Scientist: A lone glutamate sits among the hydrophobic side chains of this site on a VOC family protein from Planctomycetia. The binder is a nanobody, numbered sequentially along its chain.

The target sequence is: MKKFAHYGAVSAEKKEGMFYLDSIKCWATDPSQDPNMIEYLYFEPDSPMIDLPVAKGGHIAYLVDDIDAKCADKKCFWPPMNVVPNIRIAFFTDENGVVTEYCQID

The starting binder is: QVQLQESGGGLVQAGGSLRLSCAASGTSLFYATVGWYRQAPGKERELVAGIKWNDKTKYADSVKSRFTISRDNAKNTVYLQMNSLKPEDTAVYYCAALVGLDTRKEYWGQGTQVTVSS

In silico complex, binder last:
């Protein structure tokens, strides 16, 4: 099962209302509180993602019910890993050049 | 500001039906895990039914087959259909939601009274 979750947009600066994701050194907003389901992201200069496509442009994110299975045939530049204890994320670029996230909520 | 508002409670005869609604404002329930809980006087609050983002459901054994939880994302609302009501179903019913994506937060409604007369 795969369900649209949000569009992620890279912010040039930290904005009010962002919370910190320590594992990826990134400040983020909660897309569930955005009228257009947009997640705004500010990556710190030392983020492990800073040189990856997800830190340079937008991405589309999906909720999935088995991230390991869904990623088995993908060339993930970020393999399925916890961003917080109960949520794993993975990133890949699809055949059309679209930066894509799979997100599993336990 | 996130708020959950329950409605649909009331007085009903045994064997009757009610539909409870939990409407959210200030957040989307799109990713939410939502539960209906109930508490009778002098008893602990118990989970009655839950629904996850992928529409997987669970029910307390005492209400299985009689109660149905459902989600309407267009109305940002979760429902509890209660059929074949019994006097032991009398309680204050609460909606609770675990909302948000990366920082999931728990919110509770104020509750709605359901009274089932014998």
């Amino acid at each position: 099962m795969k369900k649209f979750a949000h569009y992620g947009a890279v912010s040039a600066e930290k904005k009010e209302g962002m919370f910190y994701l320590d594992s990826i050194k990134c400040w983020a907003t909660d897309p569930s509180q955005d009228p257009n389901m947009i997640e705004y992201l500010y990556f710190e200069p030392d983020s492990p993602m800073i040189d990856l496509p997800v830190a340079k442009g937008g991405h589309i994110a999906y909720l999935v019910d088995d991230i390991d299975a869904k990623c088995a045939d993908k060339k993930c530049f970020w393999p399925p890993m916890n961003v917080v204890p109960n949520i794993r994320i993975a990133f890949f670029t699809d055949e059309n050049g679209v930066v894509t996230e799979y997100c599993q909520i336990d | 500001q996130v708020q959950l508002q329950e409605s649909g409670g009331g007085l009903v005869q045994a064997g009757g039906s009610l539909r409870l609604s939990c409407a959210a404002s200030g957040t989307s329930l799109f990713y939410a895990t939502v539960g209906w809980y109930r508490q009778a006087p002098g008893k602990e609050r118990e989970l009655v039914a839950g629904i996850k983002w992928n529409d997987k459901t669970k029910y307390a054994d005492s209400v299985k087959s009689r109660f149905t939880i459902s989600r309407d994302n267009a109305k940002n609302t979760v429902y509890l259909q209660m059929n074949s009501l019994k006097p032991e179903d009398t309680a204050v019913y609460y909606c609770a939601a675990l909302v948000g994506l990366d920082t999931r937060k728990e919110y509770w409604g104020q509750g709605t009274q359901v009274t089932v007369s014998s």

Colleague: Every structure and change in binding here is computed, not measured. Each variant is built on the best design so far, the reference, and compared with it.

Scientist: Suppose G26L+S28T+K52R+G100L is introduced. Binder S28 shares a backbone hydrogen bond with target S32, while the other three only graze the target. What happens?

Colleague: Binding is predicted to weaken, so the start remains the reference. No reliable pose emerges. Leucines may crowd places where glycines fit, but the four mutations cannot be separated.

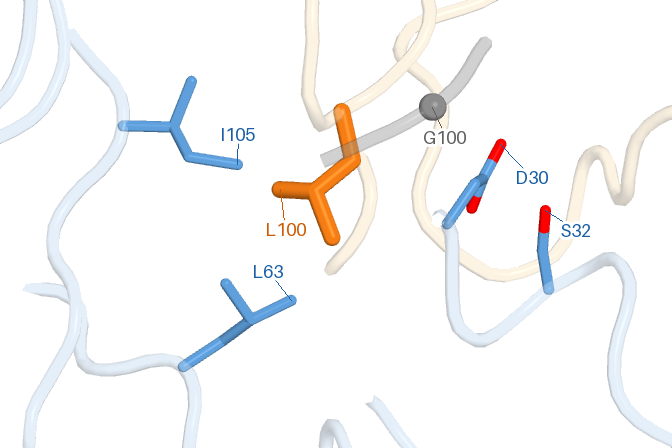
G100L is shown near target D30, S32, L63 and I105, with the old side chain gray, the new one orange and target residues blue. Each close-up shows one of several predicted models, with close polar atoms joined by dashes; only those that persist from model to model count as bonds in the text.

Scientist: In CDR1, F30 rests against target K3 and M37, while Y31 hydrogen-bonds to the target's A5 backbone and touches P31, S32, M37 and L63. Is binding worse or better with F30H+Y31L?

Colleague: Better, by prediction, and this becomes the reference. H30 hydrogen-bonds to target K3 and the F4 backbone, while L31 keeps only target A5 and L63. The new polar contacts may outweigh the lost packing.

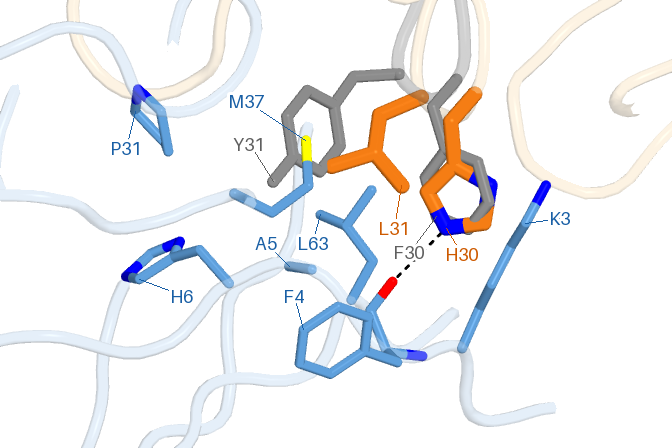
F30H+Y31L is shown beside target K3, F4, A5, M37 and L63.

Scientist: Binder T27 and S28 both hydrogen-bond to S32 in a target helix. Does T27Q+S28H favour or disfavour binding?

Colleague: It does neither in the predictions, so the reference stays. Both bonds survive and H28 reaches the target's D34 backbone, but binder H30 loses its bond to target F4. Gains and losses may cancel.

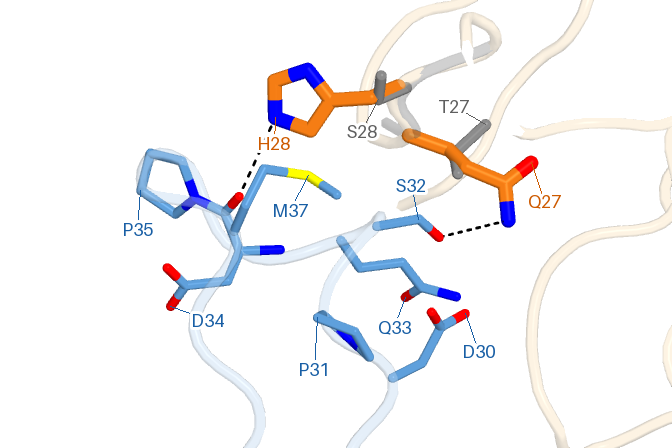
T27Q+S28H is shown beside target S32, Q33, D34 and M37.

Scientist: D102, in CDR3, lies against target F19 and L21, close to that glutamate, E39. Does D102W make the association less stable?

Colleague: No, the modelled association becomes more stable, and W102 is carried forward. It keeps both packing contacts, adds target V83, I87 and I89, and hydrogen-bonds to E39. The indole probably suits this patch because it covers hydrophobic surface and offers the acid a donor in place of a repelling charge.

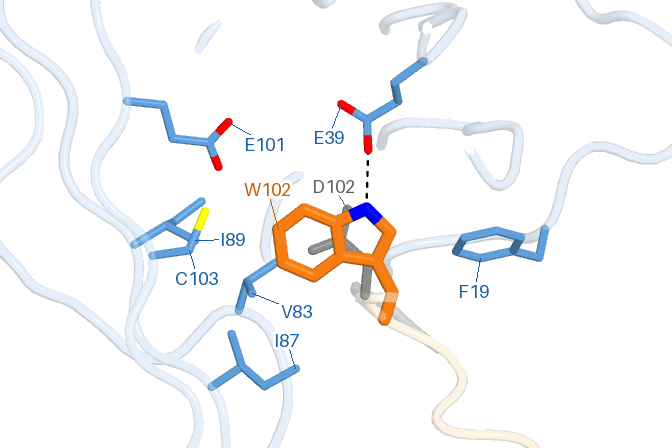
D102W is shown among target F19, E39, V83, I87 and I89.

Scientist: W53, in CDR2, covers target M1, K3, L63, V64 and D65, and binder S28 bonds to target S32. Would S28E+W53I be a stronger or weaker candidate?

Colleague: Weaker, the prediction suggests, so it is dropped. E28 touches target M37 but loses the backbone bond, and I53 packs only against target L63 and I105. Either loss could matter, despite a new salt bridge from binder D55 to target K3.

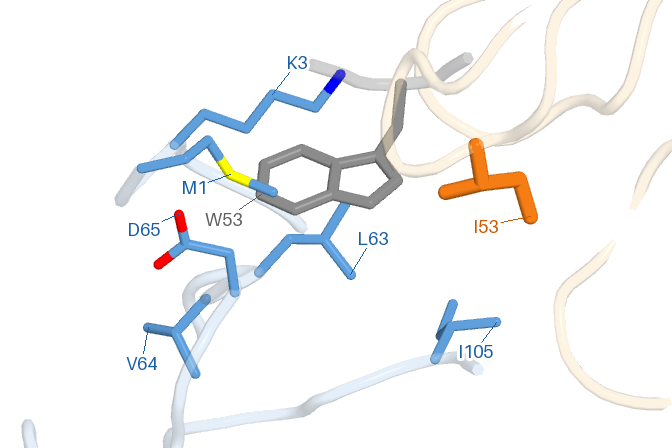
W53I is shown near target K3, L63, V64, D65 and I105.

Scientist: Binder L31 touches target A5 and L63, and binder T103 touches target F19. What would L31Y+T103P do?

Colleague: Binding is expected to improve, giving a new reference. The restored tyrosine hydrogen-bonds to target H6 and the A5 backbone and spreads over P31, S32, M37 and I105. P103 stays on target F19 and may stiffen CDR3. Either mutation, or both, could supply the gain.

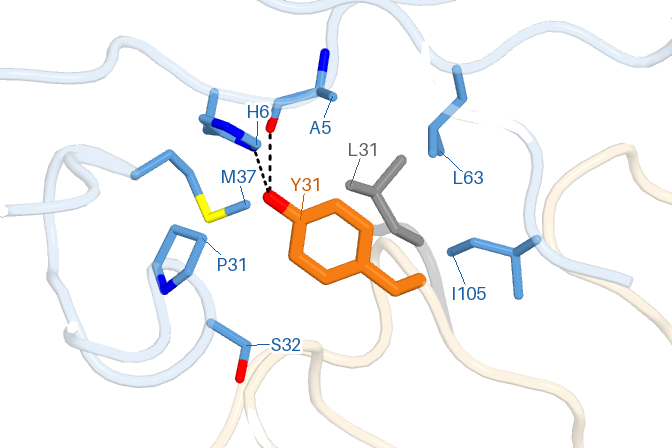
L31Y is shown among target A5, H6, P31, M37 and L63.

Scientist: Binder T27 now hydrogen-bonds to target S32 and Q33, and P103 meets target F19. Is binding worse or better with T27I+P103E?

Colleague: Worse, as modelled. Both positions keep their neighbours, but isoleucine cannot make threonine's side-chain hydrogen bonds, and binder G26 also loses its bond to target Q33. Giving up proline's rigidity may add to the cost.

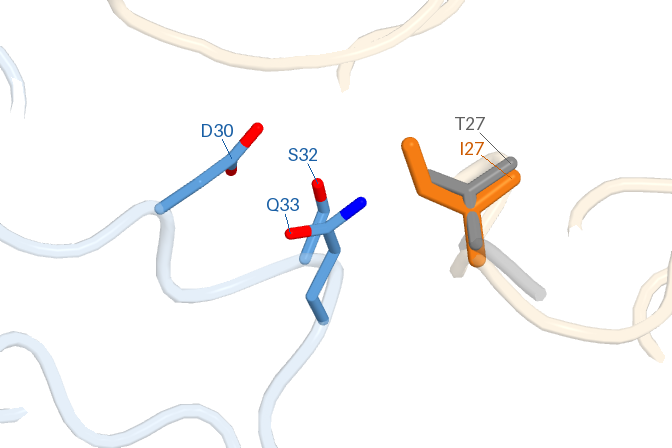
T27I is shown beside target D30, S32 and Q33.

Scientist: Binder L101 leans on target P31 and I105, and its backbone bonds to D30. Does L101V favour binding?

Colleague: It disfavours binding in the prediction, so leucine stays. V101 retains the backbone bond but loses both packing contacts, probably because its shorter side chain cannot reach them.

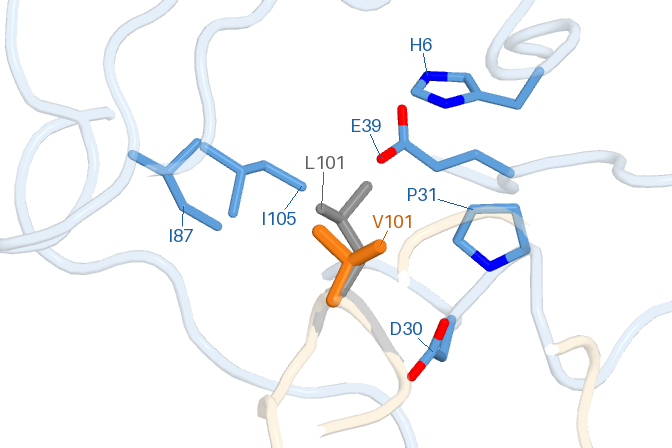
L101V is shown near target D30, P31 and I105.

Scientist: With binder S28 on target S32, and W53 across target K3, L63, V64 and D65, does S28F+W53F make the association less stable?

Colleague: Yes, computed stability falls. F28 adds contacts with target P35 and M37, while F53 gains M1 but stops packing against K3, V64 and D65. The smaller ring may cover these strands less well, though F28 could share the blame.

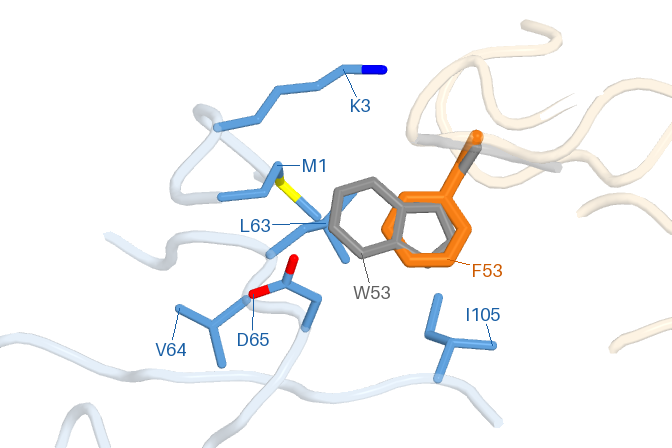
W53F is shown near target M1, K3, L63, V64 and D65.

Scientist: Consider W102Y+P103I+K105R+E106L. Binder W102 fills the patch around target E39, P103 touches target F19, and the other two have no lasting contact. Stronger or weaker?

Colleague: Weaker, it seems from the prediction. Y102 still hydrogen-bonds to target E39 but no longer packs against it or A28, and binder R104 leaves target I105. A smaller ring and a looser loop are both plausible causes.

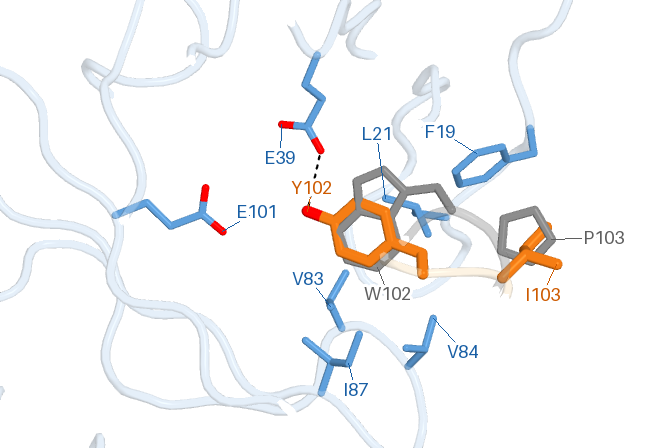
W102Y+P103I is shown among target F19, L21, E39, V83 and I87.

Scientist: Suppose W53F+G100M goes in. Binder W53 spans target K3 and L63 through D65, while G100 just brushes target D30 and S32. What happens?

Colleague: Predicted binding weakens greatly, with no dependable pose to inspect. Methionine may not fit where glycine sits, compounding any cost of the smaller ring, but that is only inference.

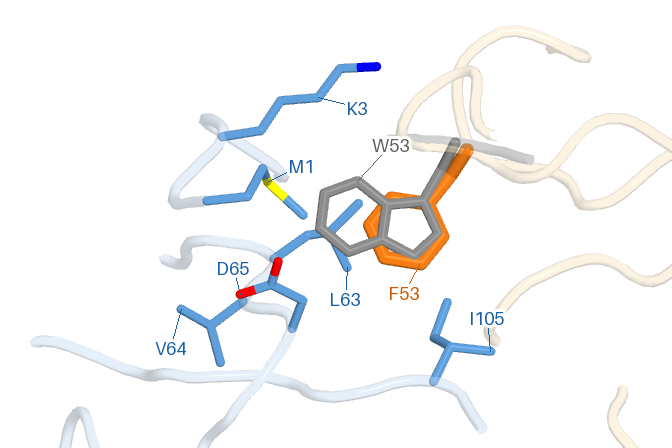
W53F is shown with target K3, L63, V64, D65 and I105.

Scientist: Binder Y31 bonds to target A5 and H6, and W102 to target E39, both amid broad packing. Is binding worse or better with Y31D+W102D?

Colleague: Far worse, by prediction, and again no pose can be trusted. Small acids presumably leave hydrophobic surface uncovered, and D102 would put a negative charge back beside target E39.

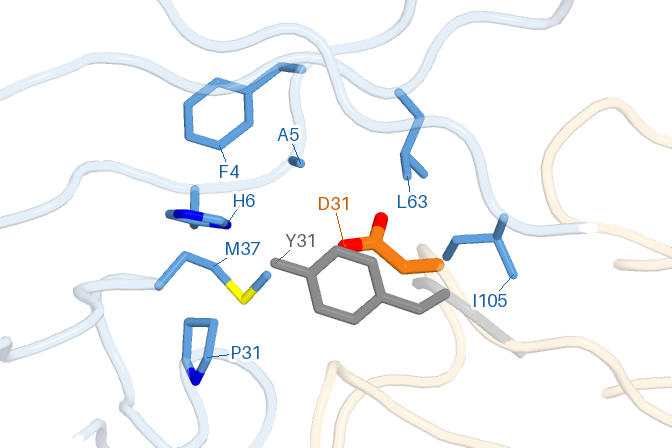
Y31D is shown among target A5, H6, P31, M37 and L63.

Scientist: Binder R104 lies against target I105. Does R104Y favour or disfavour binding?

Colleague: It strongly disfavours modelled binding. Y104 still touches target I105, although binder L101 loses that contact and T27 loses its bond to target Q33. These modest shifts do not explain so large a drop.

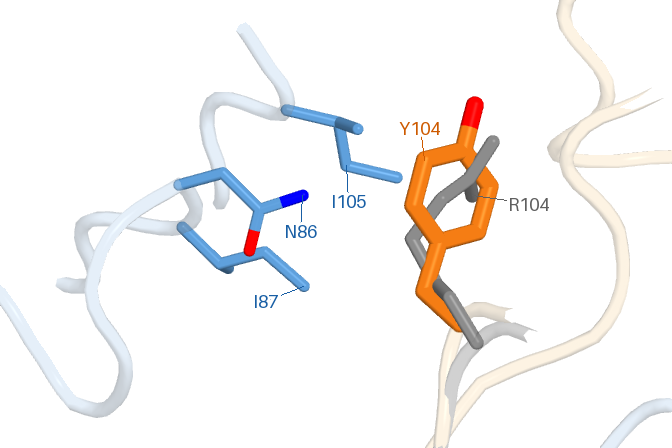
R104Y is shown beside target N86, I87 and I105.

Scientist: Binder K105 makes no persistent contact with the target. Does K105R make the association less stable?

Colleague: No, predicted stability is about the same, and the reference is unchanged. Arginine keeps the charge and likewise finds no steady partner.

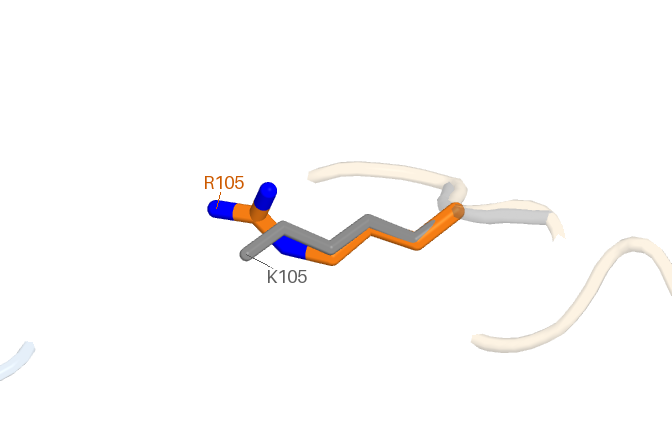
K105R is shown with no target residue close enough to draw.

Scientist: Binder W102 reaches target A28 and E39 within its patch, and shares F19 with P103. Would W102Y+P103S be a stronger or weaker candidate?

Colleague: Much weaker, the prediction indicates. Y102 again keeps the hydrogen bond but loses packing against target A28 and E39, while S103 stays on F19. The drop exceeds that of the other Y102 variant, perhaps because serine loosens the loop more than isoleucine, though they also differ elsewhere.

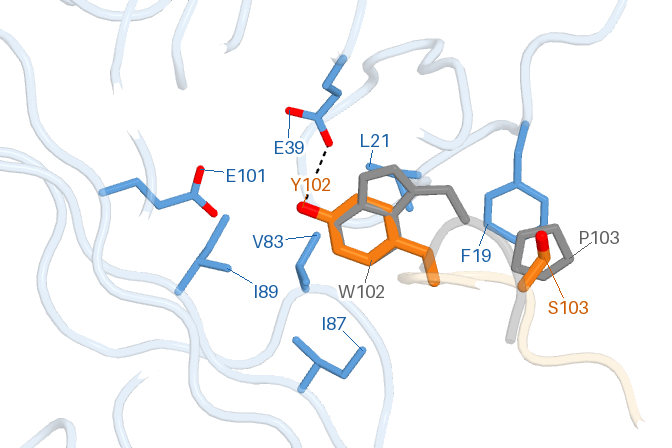
W102Y+P103S is shown among target F19, L21, E39, V83 and I87.

Scientist: What would H30V+K56R+V99G+K105R do? Binder H30 touches target K3, A5 and M37 and bonds to the F4 backbone; the others lack steady contacts.

Colleague: Binding is expected to improve, and all four mutations enter the reference. V30 keeps only target M37, but binder D55 forms a salt bridge with target K3, and W53 bonds to the target's I105 backbone. The loops may settle differently, although no single mutation can be credited.

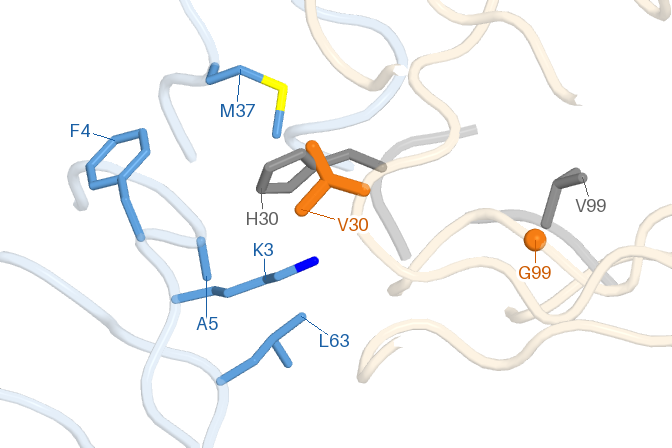
H30V+V99G is shown with target K3, F4, A5, M37 and L63.

Scientist: Binder K52 skims target D106, and P103 rests on target F19. Is binding worse or better with K52I+P103K?

Colleague: Worse, as computed. I52 has no steady contact and K103 still meets target F19, but binder L101 loses its bond to target D30, W102 leaves target A28, and W53 stops packing against target K3. That fits proline holding CDR3 in shape, without proving it.

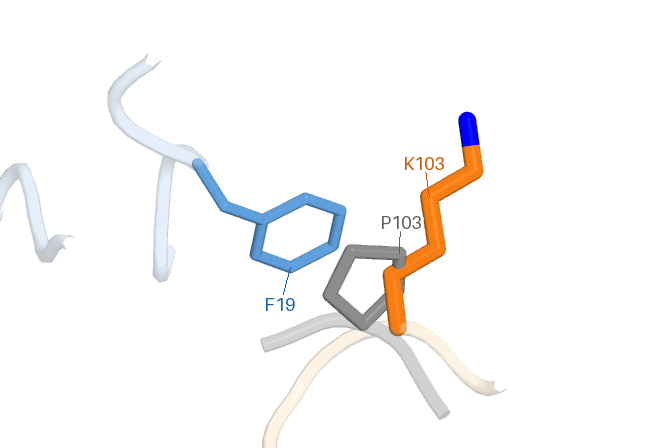
P103K is shown beside target F19.

Scientist: Which design comes out best overall?

Colleague: The one carrying F30V+K56R+V99G+D102W+T103P+K105R relative to the start. It is predicted to bind far better than the starting binder, with a confidently modelled interface.

Its sequence is: QVQLQESGGGLVQAGGSLRLSCAASGTSLVYATVGWYRQAPGKERELVAGIKWNDRTKYADSVKSRFTISRDNAKNTVYLQMNSLKPEDTAVYYCAALGGLWPRREYWGQGTQVTVSS

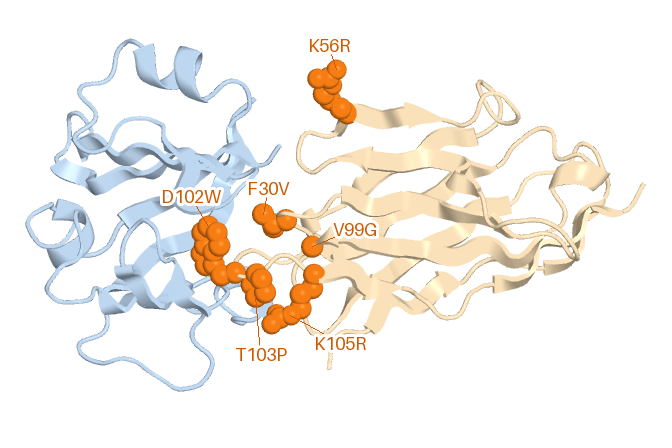
The final complex is shown with the target pale blue, the binder pale orange and side chains that differ from the start as orange spheres.

Scientist: So what does this target want from a binder?

Colleague: The predictions favour a large aromatic in each CDR that both packs and hydrogen-bonds. The clearest case is binder W102, covering target F19, L21, A28, V83 and I87 while bonding to E39. Binder Y31 engages target A5, H6 and their neighbours, and W53 spans target K3 and L63 through D65, though those two are only ever changed alongside other positions.

Around them, the predictions favour leucine's reach at binder position 101, arginine at 104 and probably proline at 103, with T27 and S28 hydrogen-bonding to target S32 and D55 pairing with target K3. Binder position 30 can do without a ring, and 105 takes lysine or arginine. They argue against an acid near target E39, a shorter side chain at binder 101 and tyrosine at 104, and, less certainly, against shrinking either tryptophan or putting bulk at binder G100.